Antibody Fv designs against acyl carrier protein

The target is acyl carrier protein from a Betaproteobacteria bacterium: MDTLTTVQQLIAAEAELKPEDLAPGRPLEELGVDSLSVLMVAFKIEDTFGVKMPEDRVPLRTLQDIADLVDRLVAEQSANRSSTK

Starting Fv, with the heavy chain (HC) and light chain (LC) each numbered sequentially: VH: DVQLQESGPSLVKPSQTLSLTCSVTGDSVTSNLWSWIRKFPGNRLEYMGYVEYDGSTKYNPSLKSRISITRDTSKNQYYLDLNSVTTEDTATYYCANQPGRYWGQGTLVTVSA VL: DIVLTQSPATLSVTPGNSVSLSCRASQSVRWALHWYQQKSHESPRLLIKAATSRASGIPSRFSGSGSGTDFTLSINSVETEDFGMYFCQQLRISPLTFGGGTKLEIK

Modelled complex:
């Protein structure tokens, strides 16, 4: 399951929506997902993908924004983990 | 380093509007979810509301008819206006972000005739 | 509204001992629960996010556990700087609510 699909399912579960109703390019607020739901999903993402999410805020308005951030963190933190024990 | 600081009057008369400012340094007022929280005498905390990245707002329903949260990106500030206050609105008011990592020092506002 | 019931209201402990603080929600908030510490004349300090994840800069003696309706903040080997108020906050269902707090004090 790719990052976008996984994040979509996590957000849908948190917001009690159907995953198919979460268009990746539309602002999540317009789809009925508030920013607090997104925030709580971000903490779940740390557990799901094995990454440390930034504590400084980055605007994450769409599902695609979140998926892109996760992909970047996975790549960056996998490289860092490979260089340390 | 992100810092938040509340400013405004410490005394407000009943029926007036309580107006507070939160000054943000080290981050942009558009780069976080910025909230207002108050602590009543007796240690009860109440979440009042927050402003989204695009400037839209979410309010506690118990306050929705009286509360307004706005921001000014040029001054890097956001604001609380609470209309028609009563003595029940006496509290220490905090500005904070979500996820709650950054808090202002708090400002006590007393509502008294 | 989700009611968060914290117990005990006051917990007296000798430094060096370990303690557990309880937060119980009136309905499930899954993992959407934060823990804060507030010392006298200070602002709240985020300790634990999402039930179990320590915030940056928080000592490892603090840990969180639980999900759904029952949550625990544990402090292993309490230090004198740990005395103060502890609050839980739920973030799943609007309006966001806080627990009534637990005061941790020296025995």
């Amino acid at each position: 399951m790719d990052t976008l699909t996984t994040v979509q399912q996590l957000i849908a579960a948190e917001a009690e929506l159907k995953p198919e109703d979460l268009a990746p390019g539309r602002p999540l607020e317009e789809l009925g997902v508030d920013s607090l739901s997104v925030l709580m999903v971000a903490f779940k993402i740390e557990d799901t993908f094995g990454v440390k999410m930034p504590e400084d805020r980055v605007p994450l308005r769409t599902l695609q924004d979140i998926a892109d951030l996760v992909d970047r963190l996975v790549a960056e933190q996998s490289a860092n983990r490979s260089s340390t024990k | 380093d992100v810092q938040l600081q509340e400013s405004g009057p410490s005394l407000v008369k009943p029926s007036q509007t309580l107006s507070l400012t939160c000054s943000v340094t080290g981050d942009s007022v558009t780069s976080n979810l910025w909230s207002w929280i108050r602590k009543f005498p007796g240690n009860r905390l109440e979440y009042m509301g927050y402003v989204e990245y695009d400037g839209s707002t979410k309010y506690n329903p118990s306050l929705k008819s009286r509360i307004s949260i706005t921001r000014d990106t040029s001054k890097n500030q956001y604001y609380l206006d609470l209309n028609s206050v009563t003595t029940e609105d006496t509290a220490t008011y905090y500005c904070a972000n979500q996820p709650g990592r950054y808090w202002g020092q708090g400002t006590l506002v007393t509502v008294s005739a | 509204d989700i009611v968060l019931t914290q117990s005990p209201a006051t917990l007296s402990v000798t430094p060096g001992n370990s303690v557990s603080l309880s937060c119980r929600a009136s309905q499930s908030v899954r993992w959407a629960l934060h823990w804060y510490q507030q010392k006298s004349h200070e602002s709240p300090r985020l300790l634990i996010k999402a039930a179990t994840s320590r915030a940056s800069g928080i000592p490892s003696r603090f840990s969180g556990s639980g999900s759904g309706t029952d949550f625990t903040l544990s402090i292993n080997s309490v230090e004198t700087e740990d005395f103060g108020m502890y609050f839980c906050q739920q973030l799943r269902i609007s309006p966001l609510t806080f627990g009534g707090g637990t005061k941790l004090e020296i025995k």

Every structure and every change in binding described here is a computed prediction, and none has been measured.

Step 1. HC Asp54 to Pro leaves predicted affinity about level, so the starting design remains the parent sequence. Asp54, in CDR-H2, only grazes target Arg61, which suggests there is little to lose. The variant cannot be placed reliably on the target, so the proline's contacts are unknown.

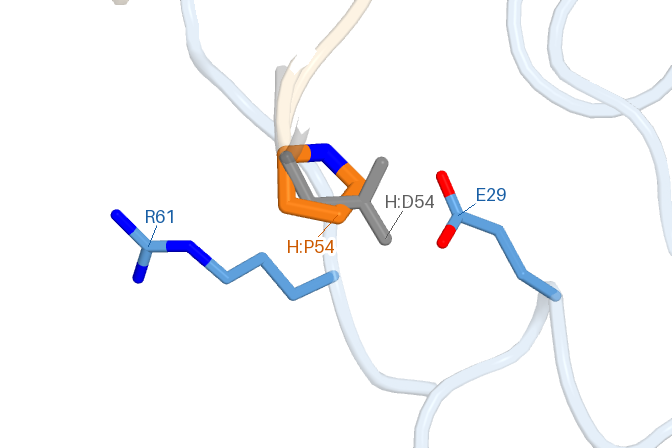
HC Asp54 to Pro, with the old side chain in gray, the new one in orange, and target Glu29 and Arg61 in blue. These views use one predicted model apiece and draw its polar contacts as dashes; a bond that most other predictions lack is treated as absent in the text.

Step 2. HC Tyr53 to Pro with LC Ala32 to Thr makes no clear difference to predicted affinity, and neither is kept. Tyr53 rests against target Pro59, whereas proline just reaches target Ser35; LC position 32 meets target Met40 either way. New packing elsewhere against target Leu36 and Phe43 may offset a salt bridge and a hydrogen bond lost at target Glu55.

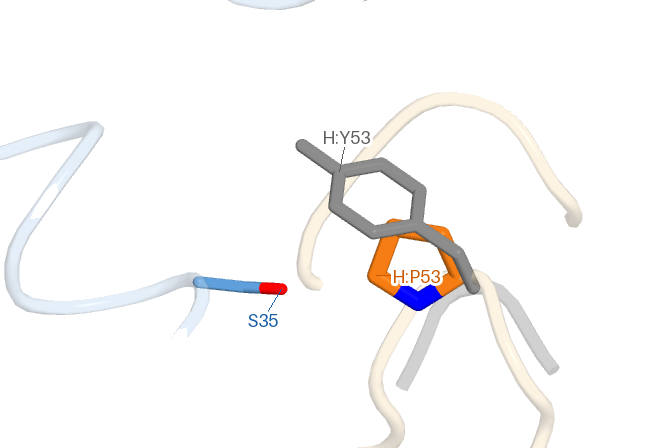
HC Tyr53 to Pro near target Ser35, with the old binder overlaid on the new pose.

Step 3. With HC Asn32 to Asp, predicted affinity falls, and the parent sequence stands. Asn32, in CDR-H1, lies against target Arg57. An acid might seem a natural partner for that arginine, but the variant has no dependable pose to explain the loss.

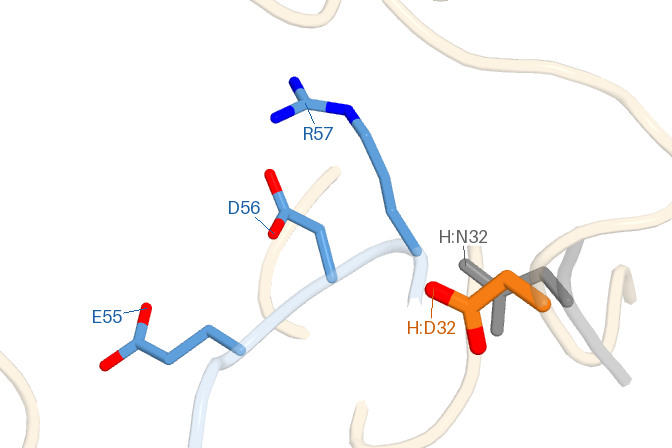
HC Asn32 to Asp beside target Glu55, Asp56 and Arg57.

Step 4. HC Leu33 to His is paired with LC Leu96 to Phe, and predicted affinity falls. The two leucines, which stay, contact target Ser35 and Leu36 respectively. Rigid rings may fit poorly against this helix, though the variant's placement is uncertain and neither mutation is tested alone.

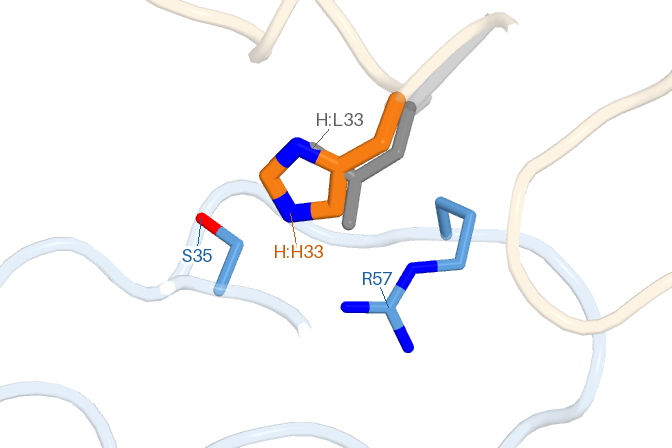
HC Leu33 to His with target Ser35 and Arg57, the variant overlaid on the earlier pose.

Step 5. After HC Glu52 to Gln and HC Lys58 to Pro, predicted affinity falls, and both are dropped. Glu52 hydrogen-bonds to target Ser35 but sits near the like charge of target Glu29, while Lys58 skims target Asp34. Glutamine should ease the repulsion, but it could weaken the bond, or proline could distort CDR-H2. No reliable pose settles the question.

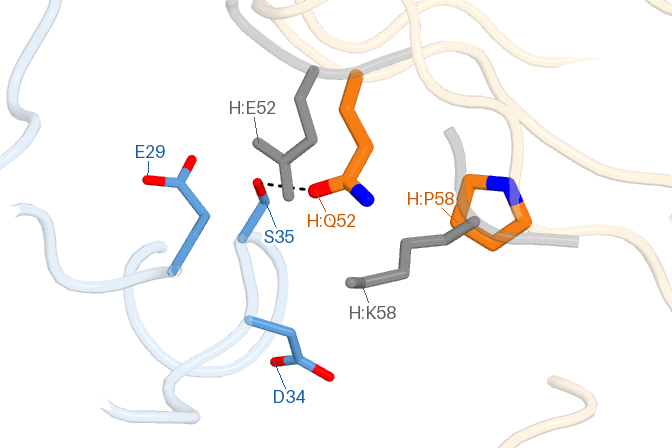
HC Glu52 to Gln and HC Lys58 to Pro with target Glu29, Asp34 and Ser35.

Step 6. HC Tyr53 to Asp makes predicted affinity fall, so tyrosine stays. A short, charged group replaces the ring beside target Pro59, and its contacts cannot be assigned. Since proline is tolerated within the pair in step 2, losing the ring may not be the whole cause.

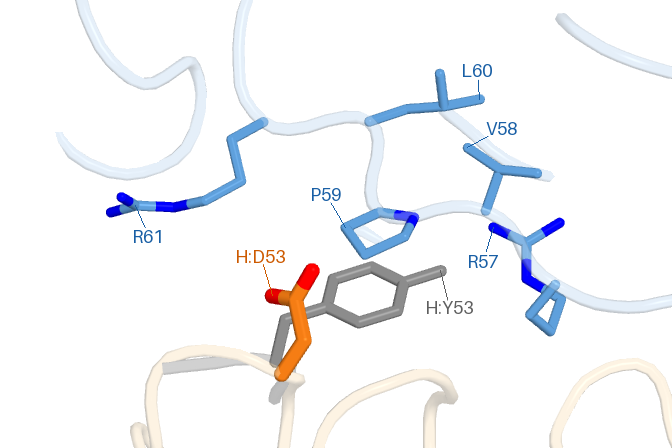
HC Tyr53 to Asp along target Arg57 through Arg61, the variant overlaid on the earlier pose.

Step 7. With HC Asp54 to Thr and LC Ser53 to Arg, predicted affinity rises, and both enter the parent sequence. In CDR-L2, Ser53 hardly reaches target Glu46, whereas the long, positive arginine forms salt bridges with target Glu46 and Asp47. HC position 54 trades a faint contact with target Arg61 for one with target Glu29. Elsewhere, LC Trp31 gains target Phe43, LC Ser56 loses its hydrogen bonds to target Glu55, and LC Arg92 loses its bridge to target Glu14. The new bridges are a plausible cause, but neither mutation is isolated.

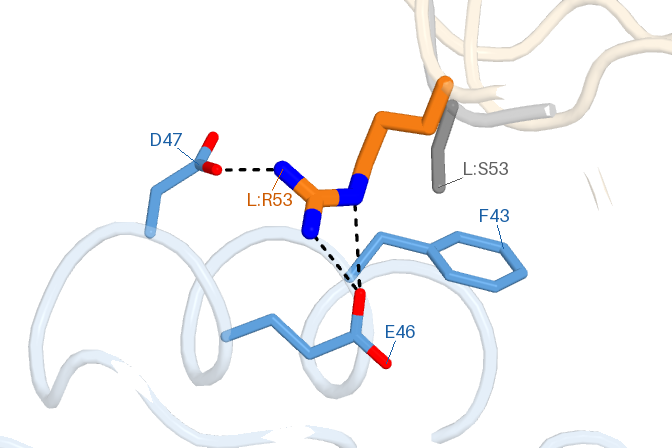
LC Ser53 to Arg with target Phe43, Glu46 and Asp47.

Step 8. HC Asp27 to Leu comes with LC Ala50 to Ser; predicted affinity falls, and the pair is discarded. Leucine cannot keep Asp27's salt bridge to target Arg57, and serine adds polarity where Ala50 meets target Phe43. Either could be costly, and the variant's binding geometry is unresolved.

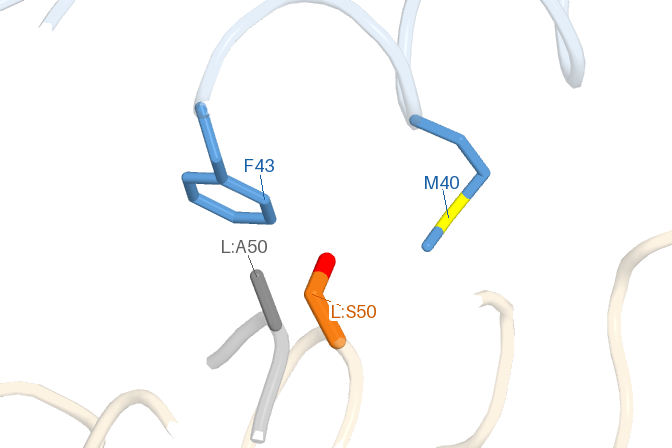
LC Ala50 to Ser with target Met40 and Phe43.

Step 9. On changing HC Pro99 to Val, predicted affinity rises, and valine is carried forward. Proline at this CDR-H3 position contacts target Leu39; valine keeps that contact and adds target Asp56 and Arg57. HC Ser31 and Asn32 also engage target Arg57, and HC Tyr50 bonds to target Ser35, although HC Leu33 leaves that serine and LC Arg92 loses its bridge to target Glu16. A branched side chain on a freer backbone may seat the target loop better.

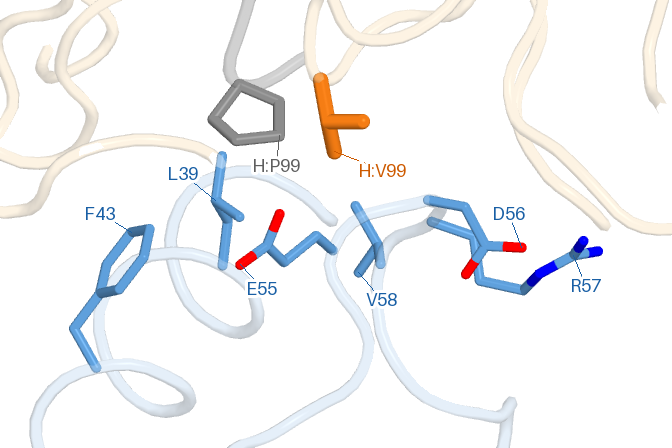
HC Pro99 to Val among target Leu39, Phe43 and Glu55 through Val58.

Step 10. For HC Asp27 to Glu plus LC Lys49 to Tyr, predicted affinity falls sharply, and the parent sequence holds. Lys49, a framework residue, lies against target Phe43 and pairs with target Glu55, a salt bridge tyrosine cannot make. Glutamate keeps the charge with which Asp27 meets target Arg57, but is longer. The variant has no trustworthy pose, and the two effects cannot be separated.

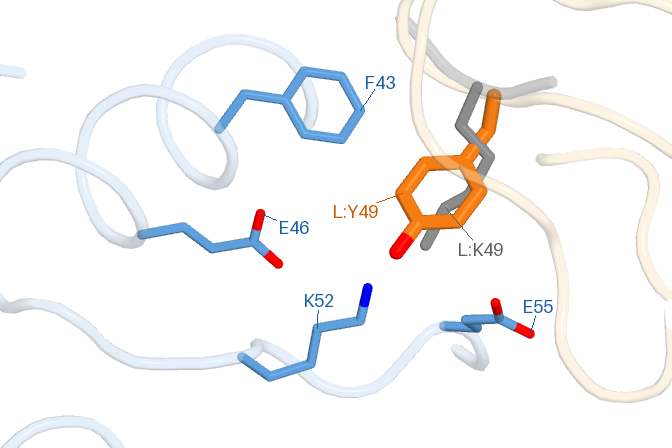
LC Lys49 to Tyr with target Phe43, Glu46, Lys52 and Glu55.

Step 11. HC Gln98 to Ser and LC Trp31 to Phe together bring a steep fall in predicted affinity, and the pair is rejected. Gln98, in CDR-H3, hydrogen-bonds to target Ser35, while the shorter serine merely brushes target Leu36. Bonds from HC Tyr50 to target Ser35 and from HC Ser31 to target Arg57 also disappear. In CDR-L1, Phe31 keeps tryptophan's contacts with target Met40 and Lys44 and adds target Glu14.

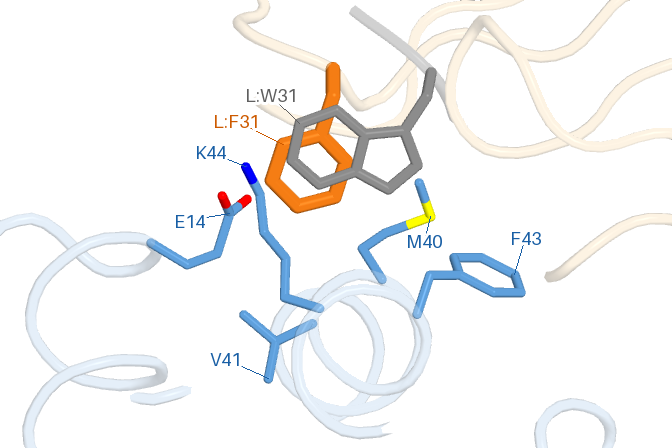
LC Trp31 to Phe with target Glu14, Met40, Val41, Phe43 and Lys44.

Step 12. When HC Leu33 to Ile accompanies LC Trp31 to Phe, predicted affinity rises, and both are adopted. Isoleucine sits against target Val58, as leucine does in the parent sequence. Phe31 holds target Met40 and Lys44 and adds target Phe43, a suitable aromatic partner, while HC Tyr50 loses its bond to target Ser35 and HC Val99 leaves target Leu39. Neither mutation earns sole credit, but the comparison points to HC Gln98 to Ser as the likely liability in step 11.

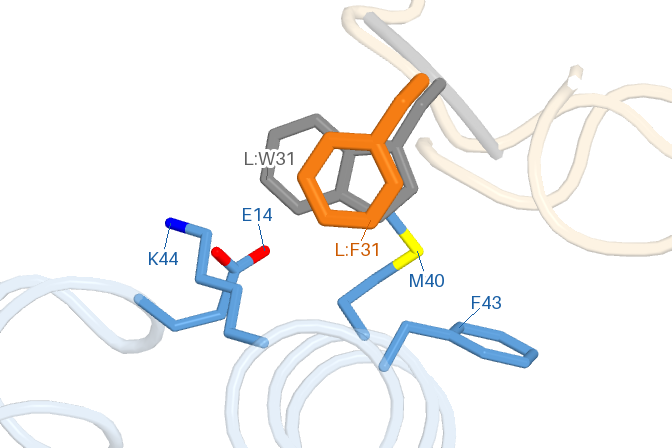
LC Trp31 to Phe with target Glu14, Met40, Phe43 and Lys44.

Step 13. With HC Tyr53 to Phe, predicted affinity falls a long way, and tyrosine is retained. By now Tyr53 hydrogen-bonds to the backbone of target Val58 and leans on target Leu60. Phenylalanine contacts target Val58 and Pro59 without that bond, and LC contacts with target Glu55 thin out. The hydroxyl therefore seems to anchor this pose.

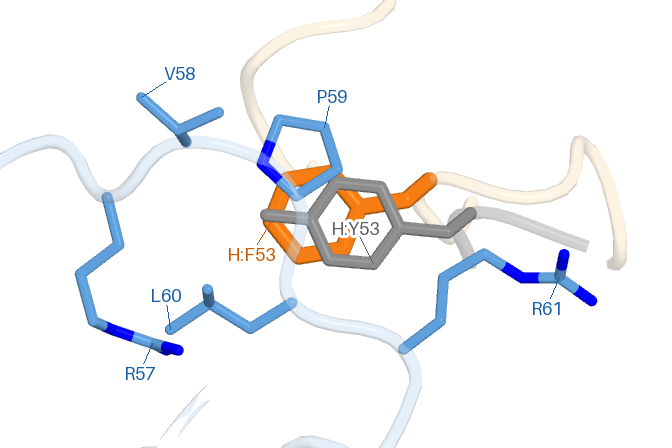
HC Tyr53 to Phe along target Arg57 through Arg61.

Step 14. HC Tyr50 to Trp is combined with HC Tyr53 to Asn, and predicted affinity falls; neither is kept. Trp50 presses against target Leu36, which Tyr50 only skirts. Asn53, however, loses the bond to target Val58 and scarcely reaches target Leu60, probably because it is too short. HC Ile33 also parts from target Val58.

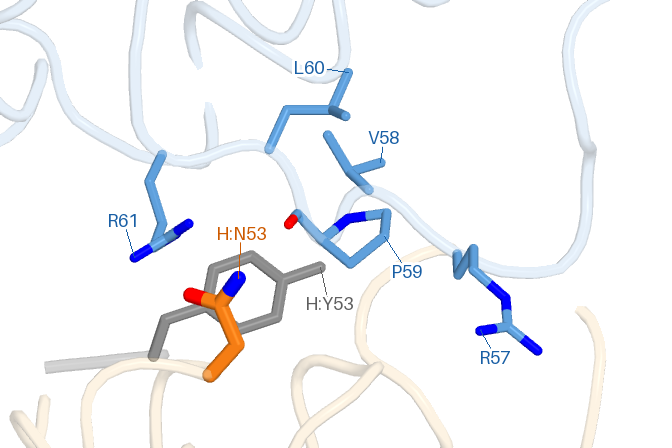
HC Tyr53 to Asn along target Arg57 through Arg61.

Step 15. With HC Tyr53 to Asn alone, predicted affinity falls steeply, leaving the parent sequence unchanged. No credible pose emerges, but the result fits a need for tyrosine's reach to the backbone of target Val58. The milder fall in step 14 hints that HC Trp50 partly compensates.

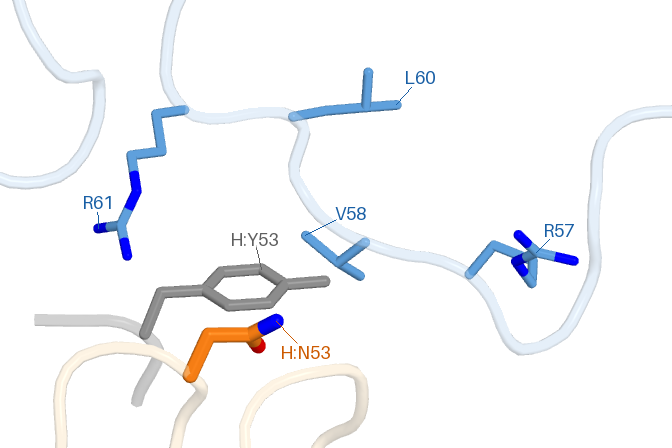
HC Tyr53 to Asn with target Arg57, Val58, Leu60 and Arg61.

Step 16. LC Arg92 to Gln makes predicted affinity rise, and it is kept. This CDR-L3 arginine has already lost its salt bridges and only grazes target Leu36; glutamine makes no lasting target contact. HC Val99 regains target Leu39. Shedding an unpaired charge may help, but the local contacts do not explain the gain.

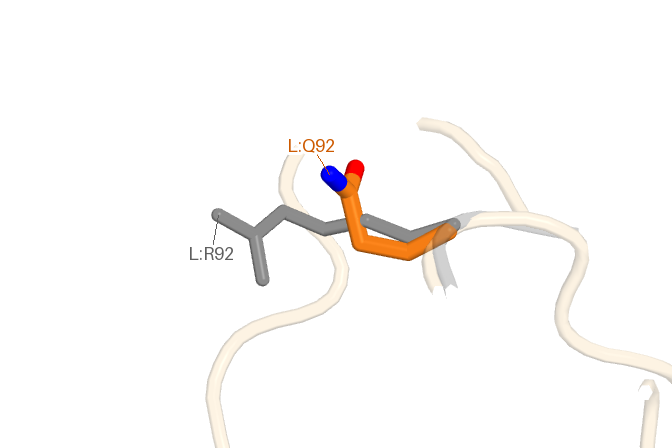
LC Arg92 to Gln, with no target residue near enough to draw.

The best design is the product of step 16, with predicted affinity far above the start and a confidently modelled interface. It carries HC Leu33 to Ile, Asp54 to Thr and Pro99 to Val, along with LC Trp31 to Phe, Ser53 to Arg and Arg92 to Gln.

Final sequence: VH: DVQLQESGPSLVKPSQTLSLTCSVTGDSVTSNIWSWIRKFPGNRLEYMGYVEYTGSTKYNPSLKSRISITRDTSKNQYYLDLNSVTTEDTATYYCANQVGRYWGQGTLVTVSA VL: DIVLTQSPATLSVTPGNSVSLSCRASQSVRFALHWYQQKSHESPRLLIKAATRRASGIPSRFSGSGSGTDFTLSINSVETEDFGMYFCQQLQISPLTFGGGTKLEIK

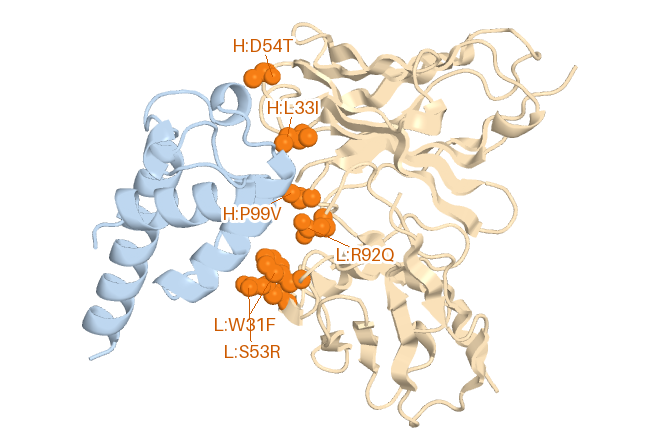
The final complex, with the target in pale blue, the binder in pale orange and the mutated side chains as orange spheres.

Along the target helix bearing Met40 and Phe43, the predictions favor nonpolar contact edged with positive charge. That means an aromatic ring at LC 31, a small nonpolar side chain at LC 50, arginine at LC 53 for target Glu46 and Asp47, and lysine at LC 49 for nearby target Glu55. At the target loop from Asp56 to Val58, they favor branched aliphatic residues at HC 33 and 99, aspartate at HC 27 for target Arg57, and tyrosine at HC 53 for its backbone hydrogen bond. HC Glu52 and Gln98 supply polar partners for target Ser35, and LC 92 does better as glutamine once its acidic partners are out of reach.

The clearest changes to avoid, by these predictions, are phenylalanine, asparagine or aspartate at HC 53 and aspartate at HC 32. Shortening HC Gln98, removing the charge at HC 27 or LC 49, and putting rings at HC 33 and LC 96 also look unfavorable, though that evidence comes only from paired mutations.